Q: The target is a PTS EIIB type-3 domain-containing protein from Coriobacteriaceae.

Target sequence: MKWMLCCFAGMTTSILGAKLEEEARGRGLDVEVKVFPIAEAESAMDGMQAILLGPHVKYMAEELAKTAGDIPIYIIPPQDFGMMNTKKIVDAVLEAIG

Starting nanobody, numbered sequentially along the chain: QVQLQESGGGLVQAGGSLRLSCAASGGLSGLNMIAWFRQAPGKAREFAAGILLYDGSTDYEDSVKGRFTISRDNAKNTMYLQMNSLKPEDTAVYYCAATRVLDIDGLPREKLYNYWGKGTQVTVSS

Predicted starting complex, target first:
Amino acid sequence: MKWMLCCFAGMTTSILGAKLEEEARGRGLDVEVKVFPIAEAESAMDGMQAILLGPHVKYMAEELAKTAGDIPIYIIPPQDFGMMNTKKIVDAVLEAIG
Amino acid sequence: QVQLQESGGGLVQAGGSLRLSCAASGGLSGLNMIAWFRQAPGKAREFAAGILLYDGSTDYEDSVKGRFTISRDNAKNTMYLQMNSLKPEDTAVYYCAATRVLDIDGLPREKLYNYWGKGTQVTVSS
């Protein structure tokens, strides 16, 4: 599976992406987390099973939903983003995928 | 695409009850937030009740709390709005809405919903 992860600028996004892949791997899931700037999200979402938005780019959810089709969009709660609560984030994304 | 069909509207006297249904074509799979919005004559459409399919959490507009209950039946791919103790000010067209966005605090945010039913009229006479 491929998940898109978008945050506002900063290296926290790359660290969170790697930790999400590690959590998924620990569950036996083959997940690649692709990190993109929010400005590239619409052009890069093809082939993704989920779009994860950091709290600072939550305002883009309405616009992305217009082009995402069947791809679910999960807005990471600020406390889970800040604490890198990868277990809760993976749980929520898997439920959003169905 | 997801298609939503409301039913259960009608005319009822104040103090009465109605149960609205929202059936989702293709099932509830991949929908993450479902809500009822209502539009009274001459007014903007407003949030009434919503549910996160992620964990079953619900939210209600203050004026309907304790009187309205949102629920779902996943086996029938249907969401319900039980409306008790109805008042004339509850008169509105009621719309079922859904989205693939999961935002824990976003249930009342109309702009997140991109699938809409045609609406069902509820009229509460005094």
């Amino acid at each position: 599976m491929k998940w898109m992860l978008c945050c506002f600028a900063g290296m926290t996004t790359s660290i969170l992406g790697a930790k999400l892949e590690e959590e998924a791997r620990g569950r036996g899931l083959d997940v690649e987390v692709k990190v993109f700037p929010i400005a590239e999200a619409e052009s890069a979402m093809d082939g993704m099973q989920a779009i994860l938005l950091g709290p600072h780019v939550k305002y883009m959810a309405e616009e992305l939903a217009k082009t995402a089709g069947d791809i679910p969009i999960y807005i990471i709660p600020p406390q889970d983003f800040g604490m890198m609560n990868t277990k809760k984030i993976v749980d929520a994304v898997l439920e959003a995928i169905g | 695409q997801v298609q939503l069909q409301e039913s259960g509207g009608g005319l009822v006297q104040a103090g009465g009850s109605l149960r609205l249904s929202c059936a989702a074509s293709g099932g509830l799979s991949g929908l993450n937030m479902i809500a009822w919005f209502r539009q009274a004559p001459g007014k903007a459409r407003e949030f009434a009740a919503g549910i996160l399919l992620y964990d079953g959490s619900t939210d209600y507009e203050d004026s309907v709390k304790g009187r309205f209950t949102i629920s779902r039946d996943n086996a029938k791919n249907t969401m319900y709005l039980q409306m008790n103790s109805l008042k004339p000010e509850d008169t509105a067209v009621y719309y079922c809405a859904a989205t693939r966005v999961l935002d824990i605090d976003g249930l009342p945010r109309e702009k997140l919903y991109n699938y809409w039913g045609k609406g069902t009229q509820v009229t509460v006479s005094s």

A: All structures and binding effects here are computed by a model, not measured.

Q: What happens when the nanobody takes the edits G30S/I104L/R109E/N114T?

A: Computed binding goes up, and this variant becomes the reference. In CDR3, R109 sat near the target's K58, positive against positive, whereas E109 forms a salt bridge with it. T114 settles against the target's A65, L104 keeps the contact with its P77, and S30 in CDR1 makes no lasting contact. Nearby, the binder's V101 gains the target's I75, while L112 loses its E62. The charge reversal is the likeliest cause, though no edit is isolated.

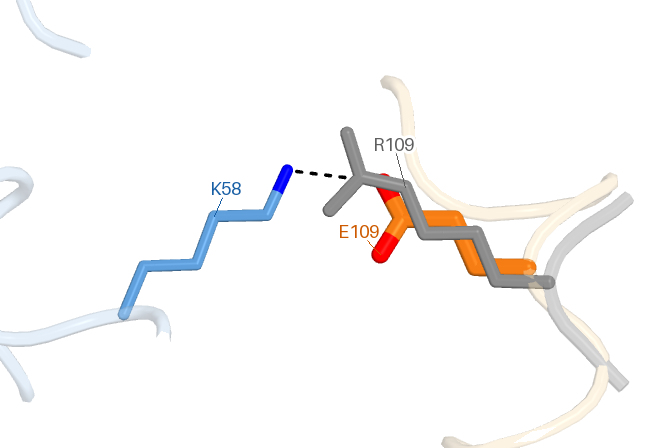
R109E beside the target's K58, with the old side chain gray, the new one orange and target residues blue. Only one of the repeated predictions is pictured each time, with dashes for its possible hydrogen bonds; a bond that most other predictions lack is treated as absent in the text.

Q: What about R100M/L102A/D103S, all in CDR3?

A: Predicted affinity decreases sharply, and no reliable pose emerges. In the reference, R100 and D103 form salt bridges with the target's D70 and K58. The backbones of R100 and L102 hydrogen-bond to the target strand at I73 and I75, and L102 rests on that strand's Y74. Removing both charges and most of the leucine side chain probably leaves too little to hold the loop.

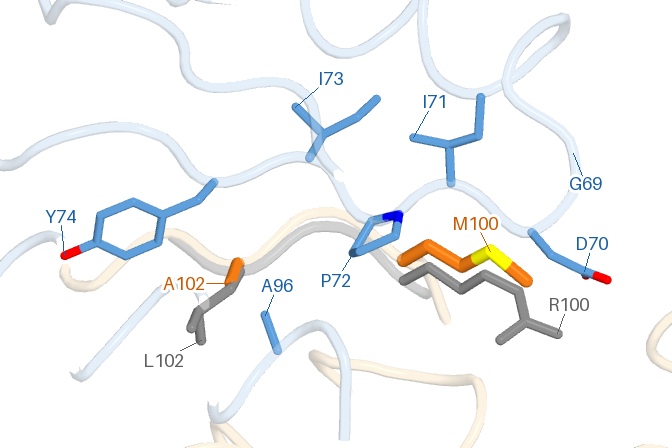
R100M and L102A, with target residues including D70, I73 and Y74.

Q: How does D103E/E109Q fare?

A: The modelled interface deteriorates badly. E103 keeps the aspartate's contacts with the target's K58 and I75, but neutral Q109 only grazes K58. The lysine may need both acidic partners, or the longer E103 may strain the loop.

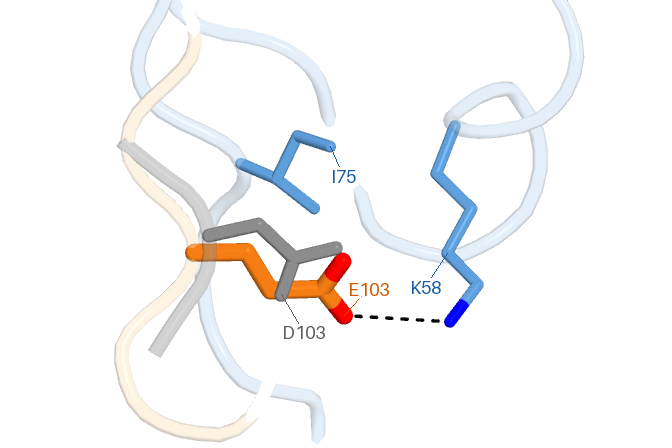
D103E with the target's K58 and I75.

Q: And L102W/E109D/T114R?

A: This is expected to hurt greatly, and the model cannot place the binder with confidence. Tryptophan may crowd the target's Y74, aspartate has less reach toward its K58, and arginine puts a long, charged chain where threonine met its A65. Any of these could contribute.

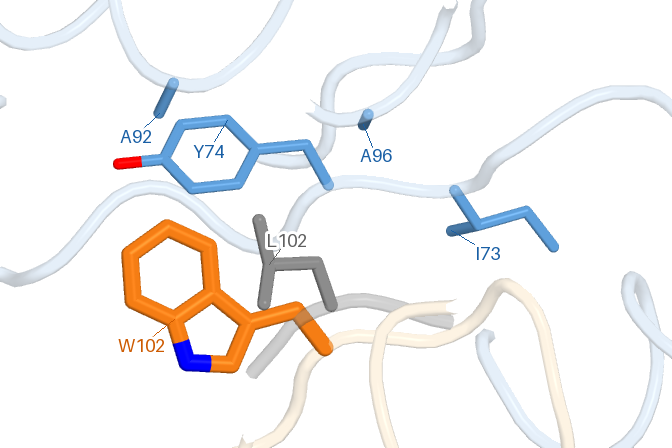
L102W among the target's I73, Y74, A92 and A96.

Q: What does N32W/V101A/L102F do?

A: Computed binding goes down steeply, with no dependable pose. N32 in CDR1 lay against the target's helical A96, and V101 against its I73 and I75. The variant shrinks that hydrophobic contact while adding rings at 32 and 102, which plausibly spoils the fit.

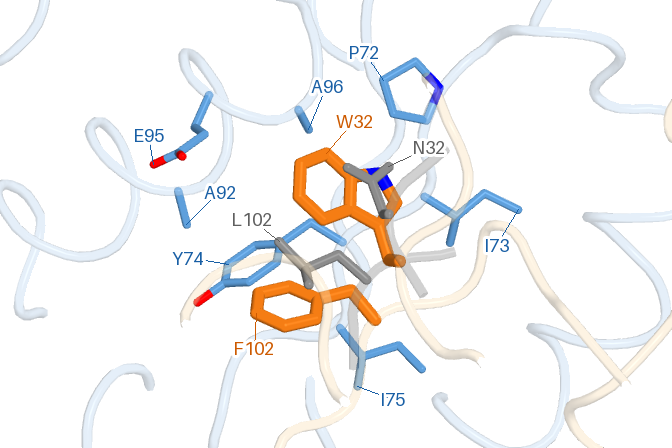
L102F and N32W, with target residues including Y74, I75 and A96.

Q: How about Y54R/L102Y/L104Q/L112I?

A: It is predicted to be very harmful. In CDR2, R54 gives up the tyrosine's contact with the target's A92 but hydrogen-bonds to the backbone of its E95 and A96. Y102 preserves the strand bonds and the Y74 contact, and Q104 still meets the target's P77, while I112 loses its A61. So much survives that the contacts hardly explain the size of the drop.

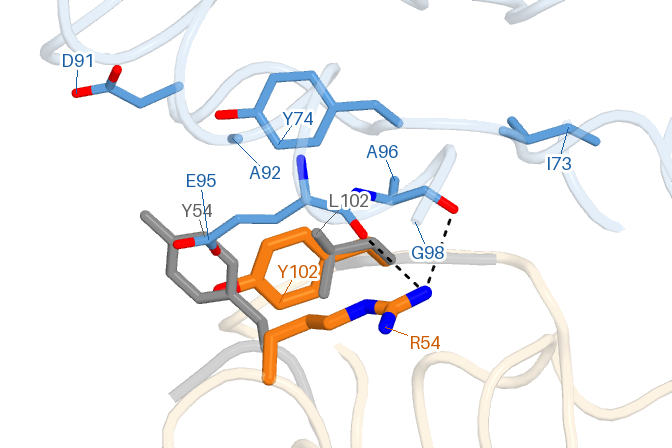
L102Y and Y54R, with target residues including Y74, A92, E95 and A96.

Q: What comes of L102F/K111R/T114R?

A: Predicted affinity decreases greatly, leaving the pose uncertain. K111R keeps the charge of a residue that touched the target's E62, so it looks the mildest edit. The ring beside the target's Y74 and the arginine by its A65 are stronger suspects, though neither appears alone.

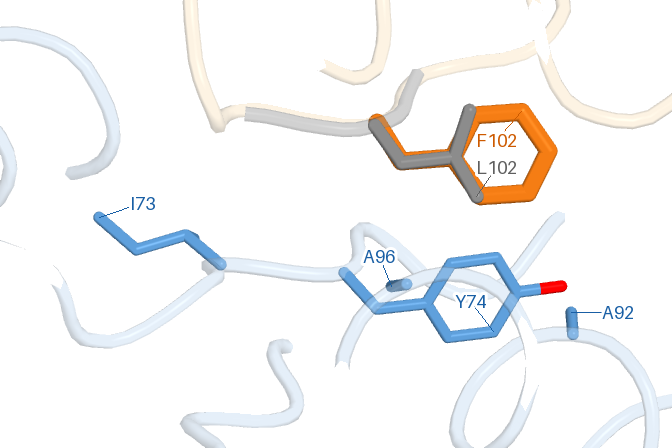
L102F near the target's I73, Y74, A92 and A96.

Q: And Y54A/V101N/L104W?

A: The modelled interface deteriorates severely, and no convincing pose remains. Asparagine puts a polar amide where valine met the target's I73 and I75, probably a poor match for those hydrophobic side chains. The variant also removes the ring lying on the target's A92 and E95 and adds bulk by its P77.

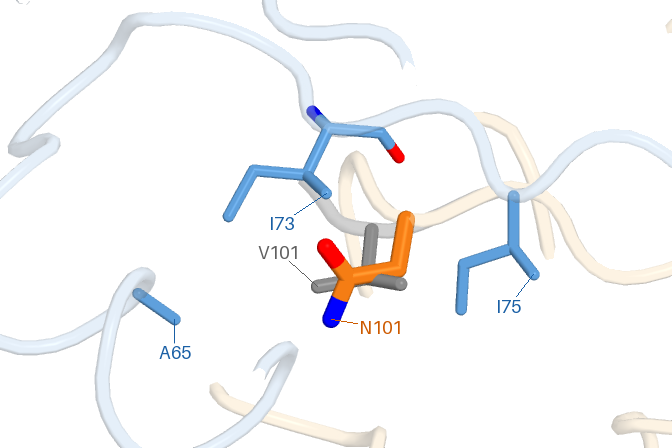
V101N with the target's A65, I73 and I75.

Q: What is the effect of L102I/D103E/L112D?

A: Computed binding goes down a long way, without a trustworthy pose. D112 places a charge where leucine touched the target's nonpolar A61. Isoleucine branches next to a backbone that pairs with the target strand, and glutamate lengthens a partner of the target's K58. Even these two conservative edits could disturb a close fit.

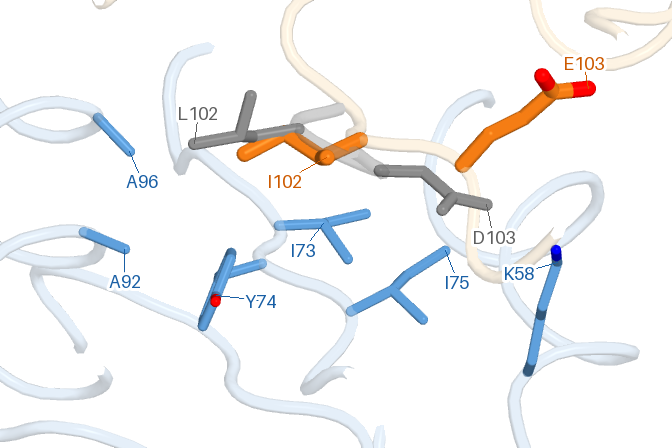
L102I and D103E laid onto the reference pose, with target residues including K58, Y74 and I75.

Q: How does Y54A/D55S/V101I turn out?

A: The modelled interface improves, making this the reference. I101 keeps the target's I73 and I75 and also reaches its helical A61 and A65, so the extra carbon seems to fill space between strand and helix. A54 retains the target's E95 but not A92, and S55 has no steady contact, though it removes a negative charge from that loop. The binder's L102 gains the target's A96, while L104 and T114 loosen from P77 and A65. The edits share the credit, but Y54A is evidently tolerable here.

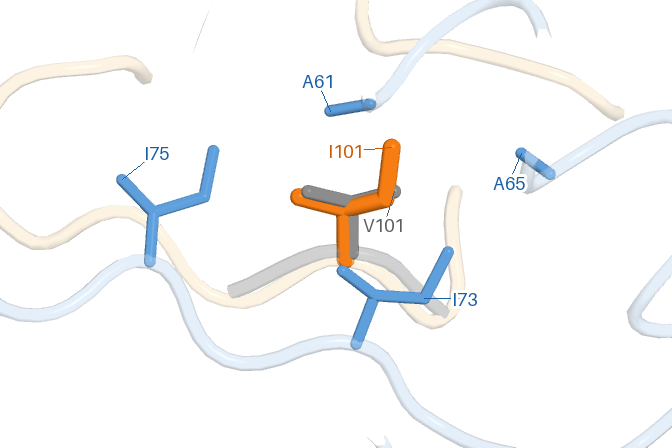
V101I among the target's A61, A65, I73 and I75.

Q: What about R100S/L102K/L104V?

A: This is expected to hurt badly. S100 keeps its backbone bond to the target's I73 but loses D70 altogether. K102 retains the leucine's contacts and adds a salt bridge to the target's E95 and a hydrogen bond to its A92 backbone. V104, like the leucine, only brushes the target's P77. The new bonds may not repay losing D70 and putting a charge in hydrophobic surroundings.

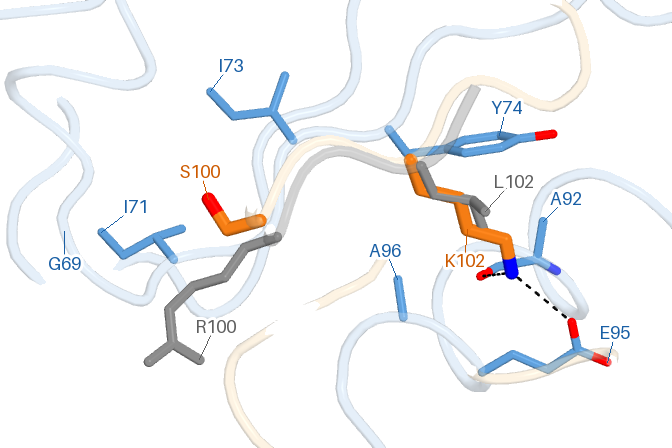
L102K and R100S, with target residues including I73, Y74, A92 and E95.

Q: And L53N/D105N?

A: Predicted affinity increases, and both edits are carried into the reference. Neither 53 in CDR2 nor 105 in CDR3 touches the target steadily, before or after, so the contacts don't explain the gain. An indirect effect on loop shape or overall charge is possible.

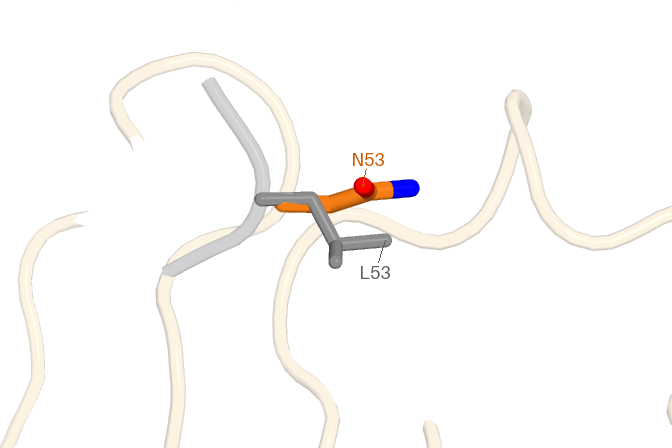
L53N, with no target residue close enough to be drawn.

Q: What does R100H/L102I/L112M do?

A: It is predicted to be strongly harmful. H100 still touches the target's D70 and hydrogen-bonds to its G69 backbone, but the salt bridge is gone. I102 keeps the leucine's contacts and adds the target's P72, M112 meets its K58, and the binder's N32 slips off its A96. Histidine, shorter and mostly neutral, is probably a poor substitute for arginine.

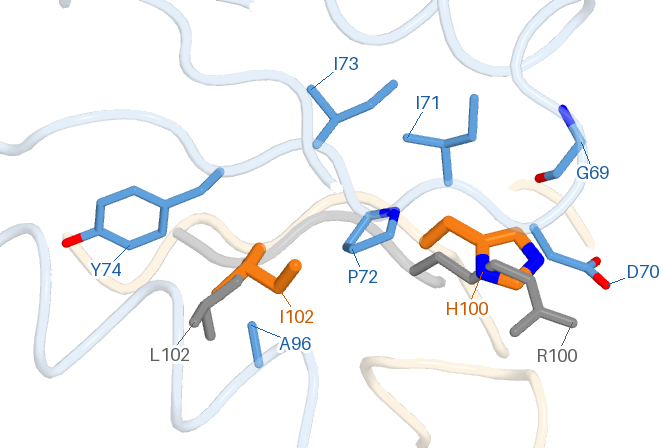
L102I and R100H, with target residues including G69, D70, P72 and Y74.

Q: How does S55D/R100Y/D103E/E109L fare?

A: Computed binding goes down drastically, and the binder has no settled pose. Tyrosine and leucine cannot form the salt bridges to the target's D70 and K58, and E103 lengthens the remaining partner of K58. In the current reference, S55 has a backbone hydrogen bond with the target's E95, so aspartate there may also bring repulsion.

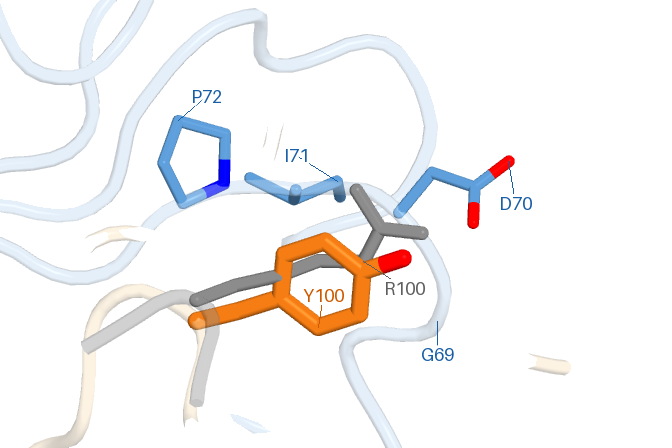
R100Y laid onto the reference pose, beside the target's G69, D70, I71 and P72.

Q: What happens with R100W/I101Y/E109W?

A: The modelled interface deteriorates greatly, with no credible pose. The tryptophans remove the charges that paired with the target's D70 and K58. Tyrosine is also probably too large for the space among the target's A61, A65, I73 and I75.

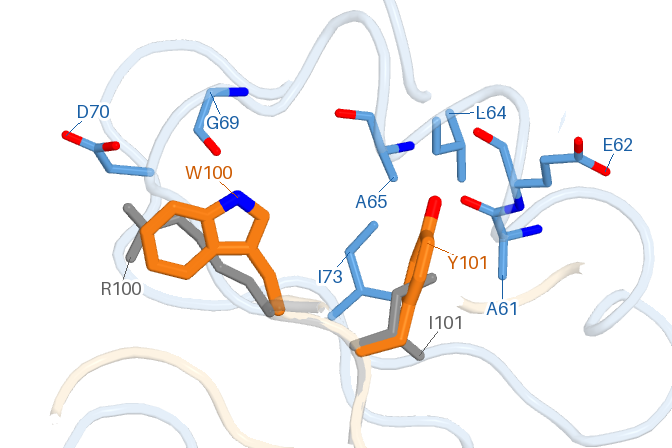
R100W and I101Y laid onto the reference pose, with target residues including A61, A65, D70 and I73.

Q: And N32I/A54V/L112F?

A: Predicted affinity decreases steeply. In the reference, N32 hydrogen-bonds to the backbone of the target's A96. I32 touches the target's A96 and P72, but its side chain cannot make that bond. V54 stays on the target's E95, and F112 presses on its K58 and I75, where leucine made only glancing contact with A61 and I75. The lost bond or crowding around K58 could outweigh the added packing.

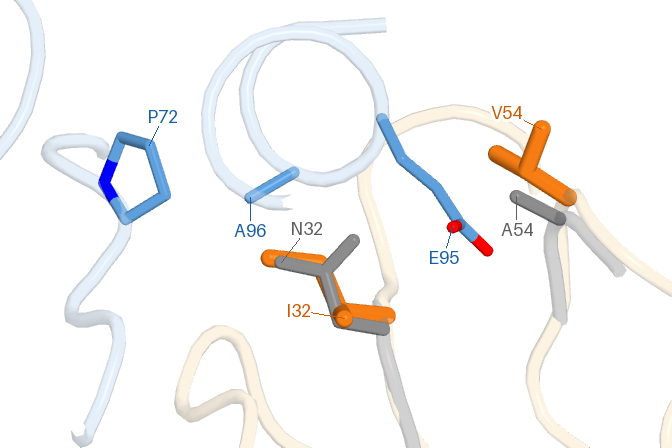
N32I and A54V with the target's P72, E95 and A96.

Q: What about N32P/R100Y/L102T/L112N?

A: It is expected to hurt severely, and no pose is reliable. Proline lacks the amide side chain that N32 offered the target's A96, and tyrosine lacks the charge for its D70. Threonine gives less hydrophobic surface to the target's Y74 and A96, while N112 turns a marginal contact polar. Several anchors probably weaken together.

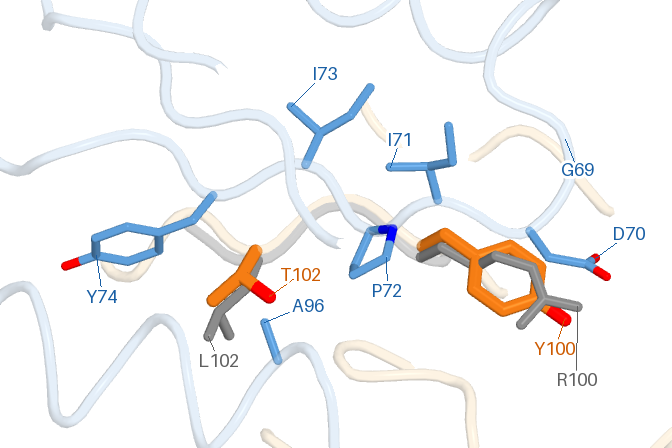
L102T and R100Y laid onto the reference pose, with target residues including D70, Y74 and A96.

Q: How does N32I/A54S/I101L/D103E come out?

A: Computed binding goes down sharply, and the placement is uncertain. I32 again gives up hydrogen bonding to the target's A96, and S54 adds a hydroxyl by its E95. Leucine branches differently from isoleucine and may fit less well between the target's helix and strand. D103E recurs in large losses, though always with other edits.

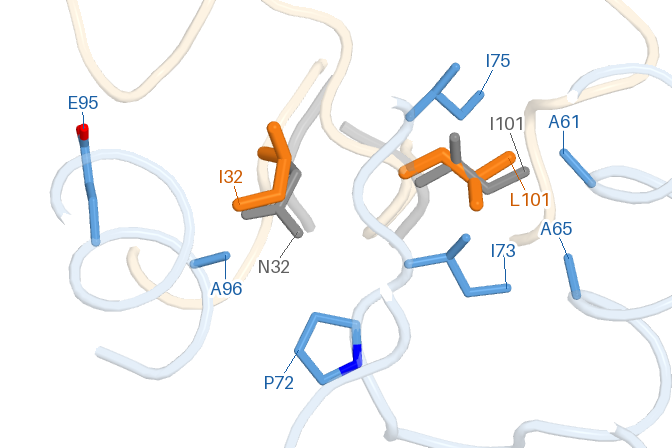
I101L and N32I, with target residues including A61, A65, I73, I75 and A96.

Q: Which design is best overall?

A: The one that combines G30S/I104L/R109E/N114T, Y54A/D55S/V101I and L53N/D105N. Its predicted affinity is far above that of the start, and its modelled interface is confident.

Final sequence: QVQLQESGGGLVQAGGSLRLSCAASGGLSSLNMIAWFRQAPGKAREFAAGILNASGSTDYEDSVKGRFTISRDNAKNTMYLQMNSLKPEDTAVYYCAATRILDLNGLPEEKLYTYWGKGTQVTVSS

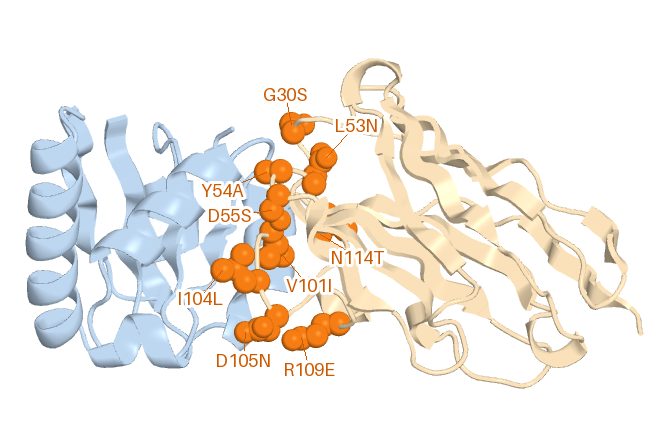
The whole final complex, with the target pale blue, the binder pale orange and side chains that differ from the start as orange spheres.

Q: What does this target want from a binder?

A: The predictions favor a CDR3 whose backbone, at 100 and 102, pairs with the target strand at I73 and I75. Along it, they favor isoleucine at 101 against the target's A61, A65, I73 and I75, and leucine at 102 against its Y74 and A96. Complementary charges flank that core: binder R100 for the target's D70, and binder D103 and E109 for its K58. At the edge, binder N32 hydrogen-bonds to the target's A96 backbone, while the small A54 and S55 suffice beside its E95.

They disfavor a positive charge facing the target's K58, losing any of those salt bridges, and aromatic or polar side chains at binder positions 101 and 102. Even D103E and L102I appear only in much poorer variants. Because the edits always come in groups, these preferences are inferences from the pattern.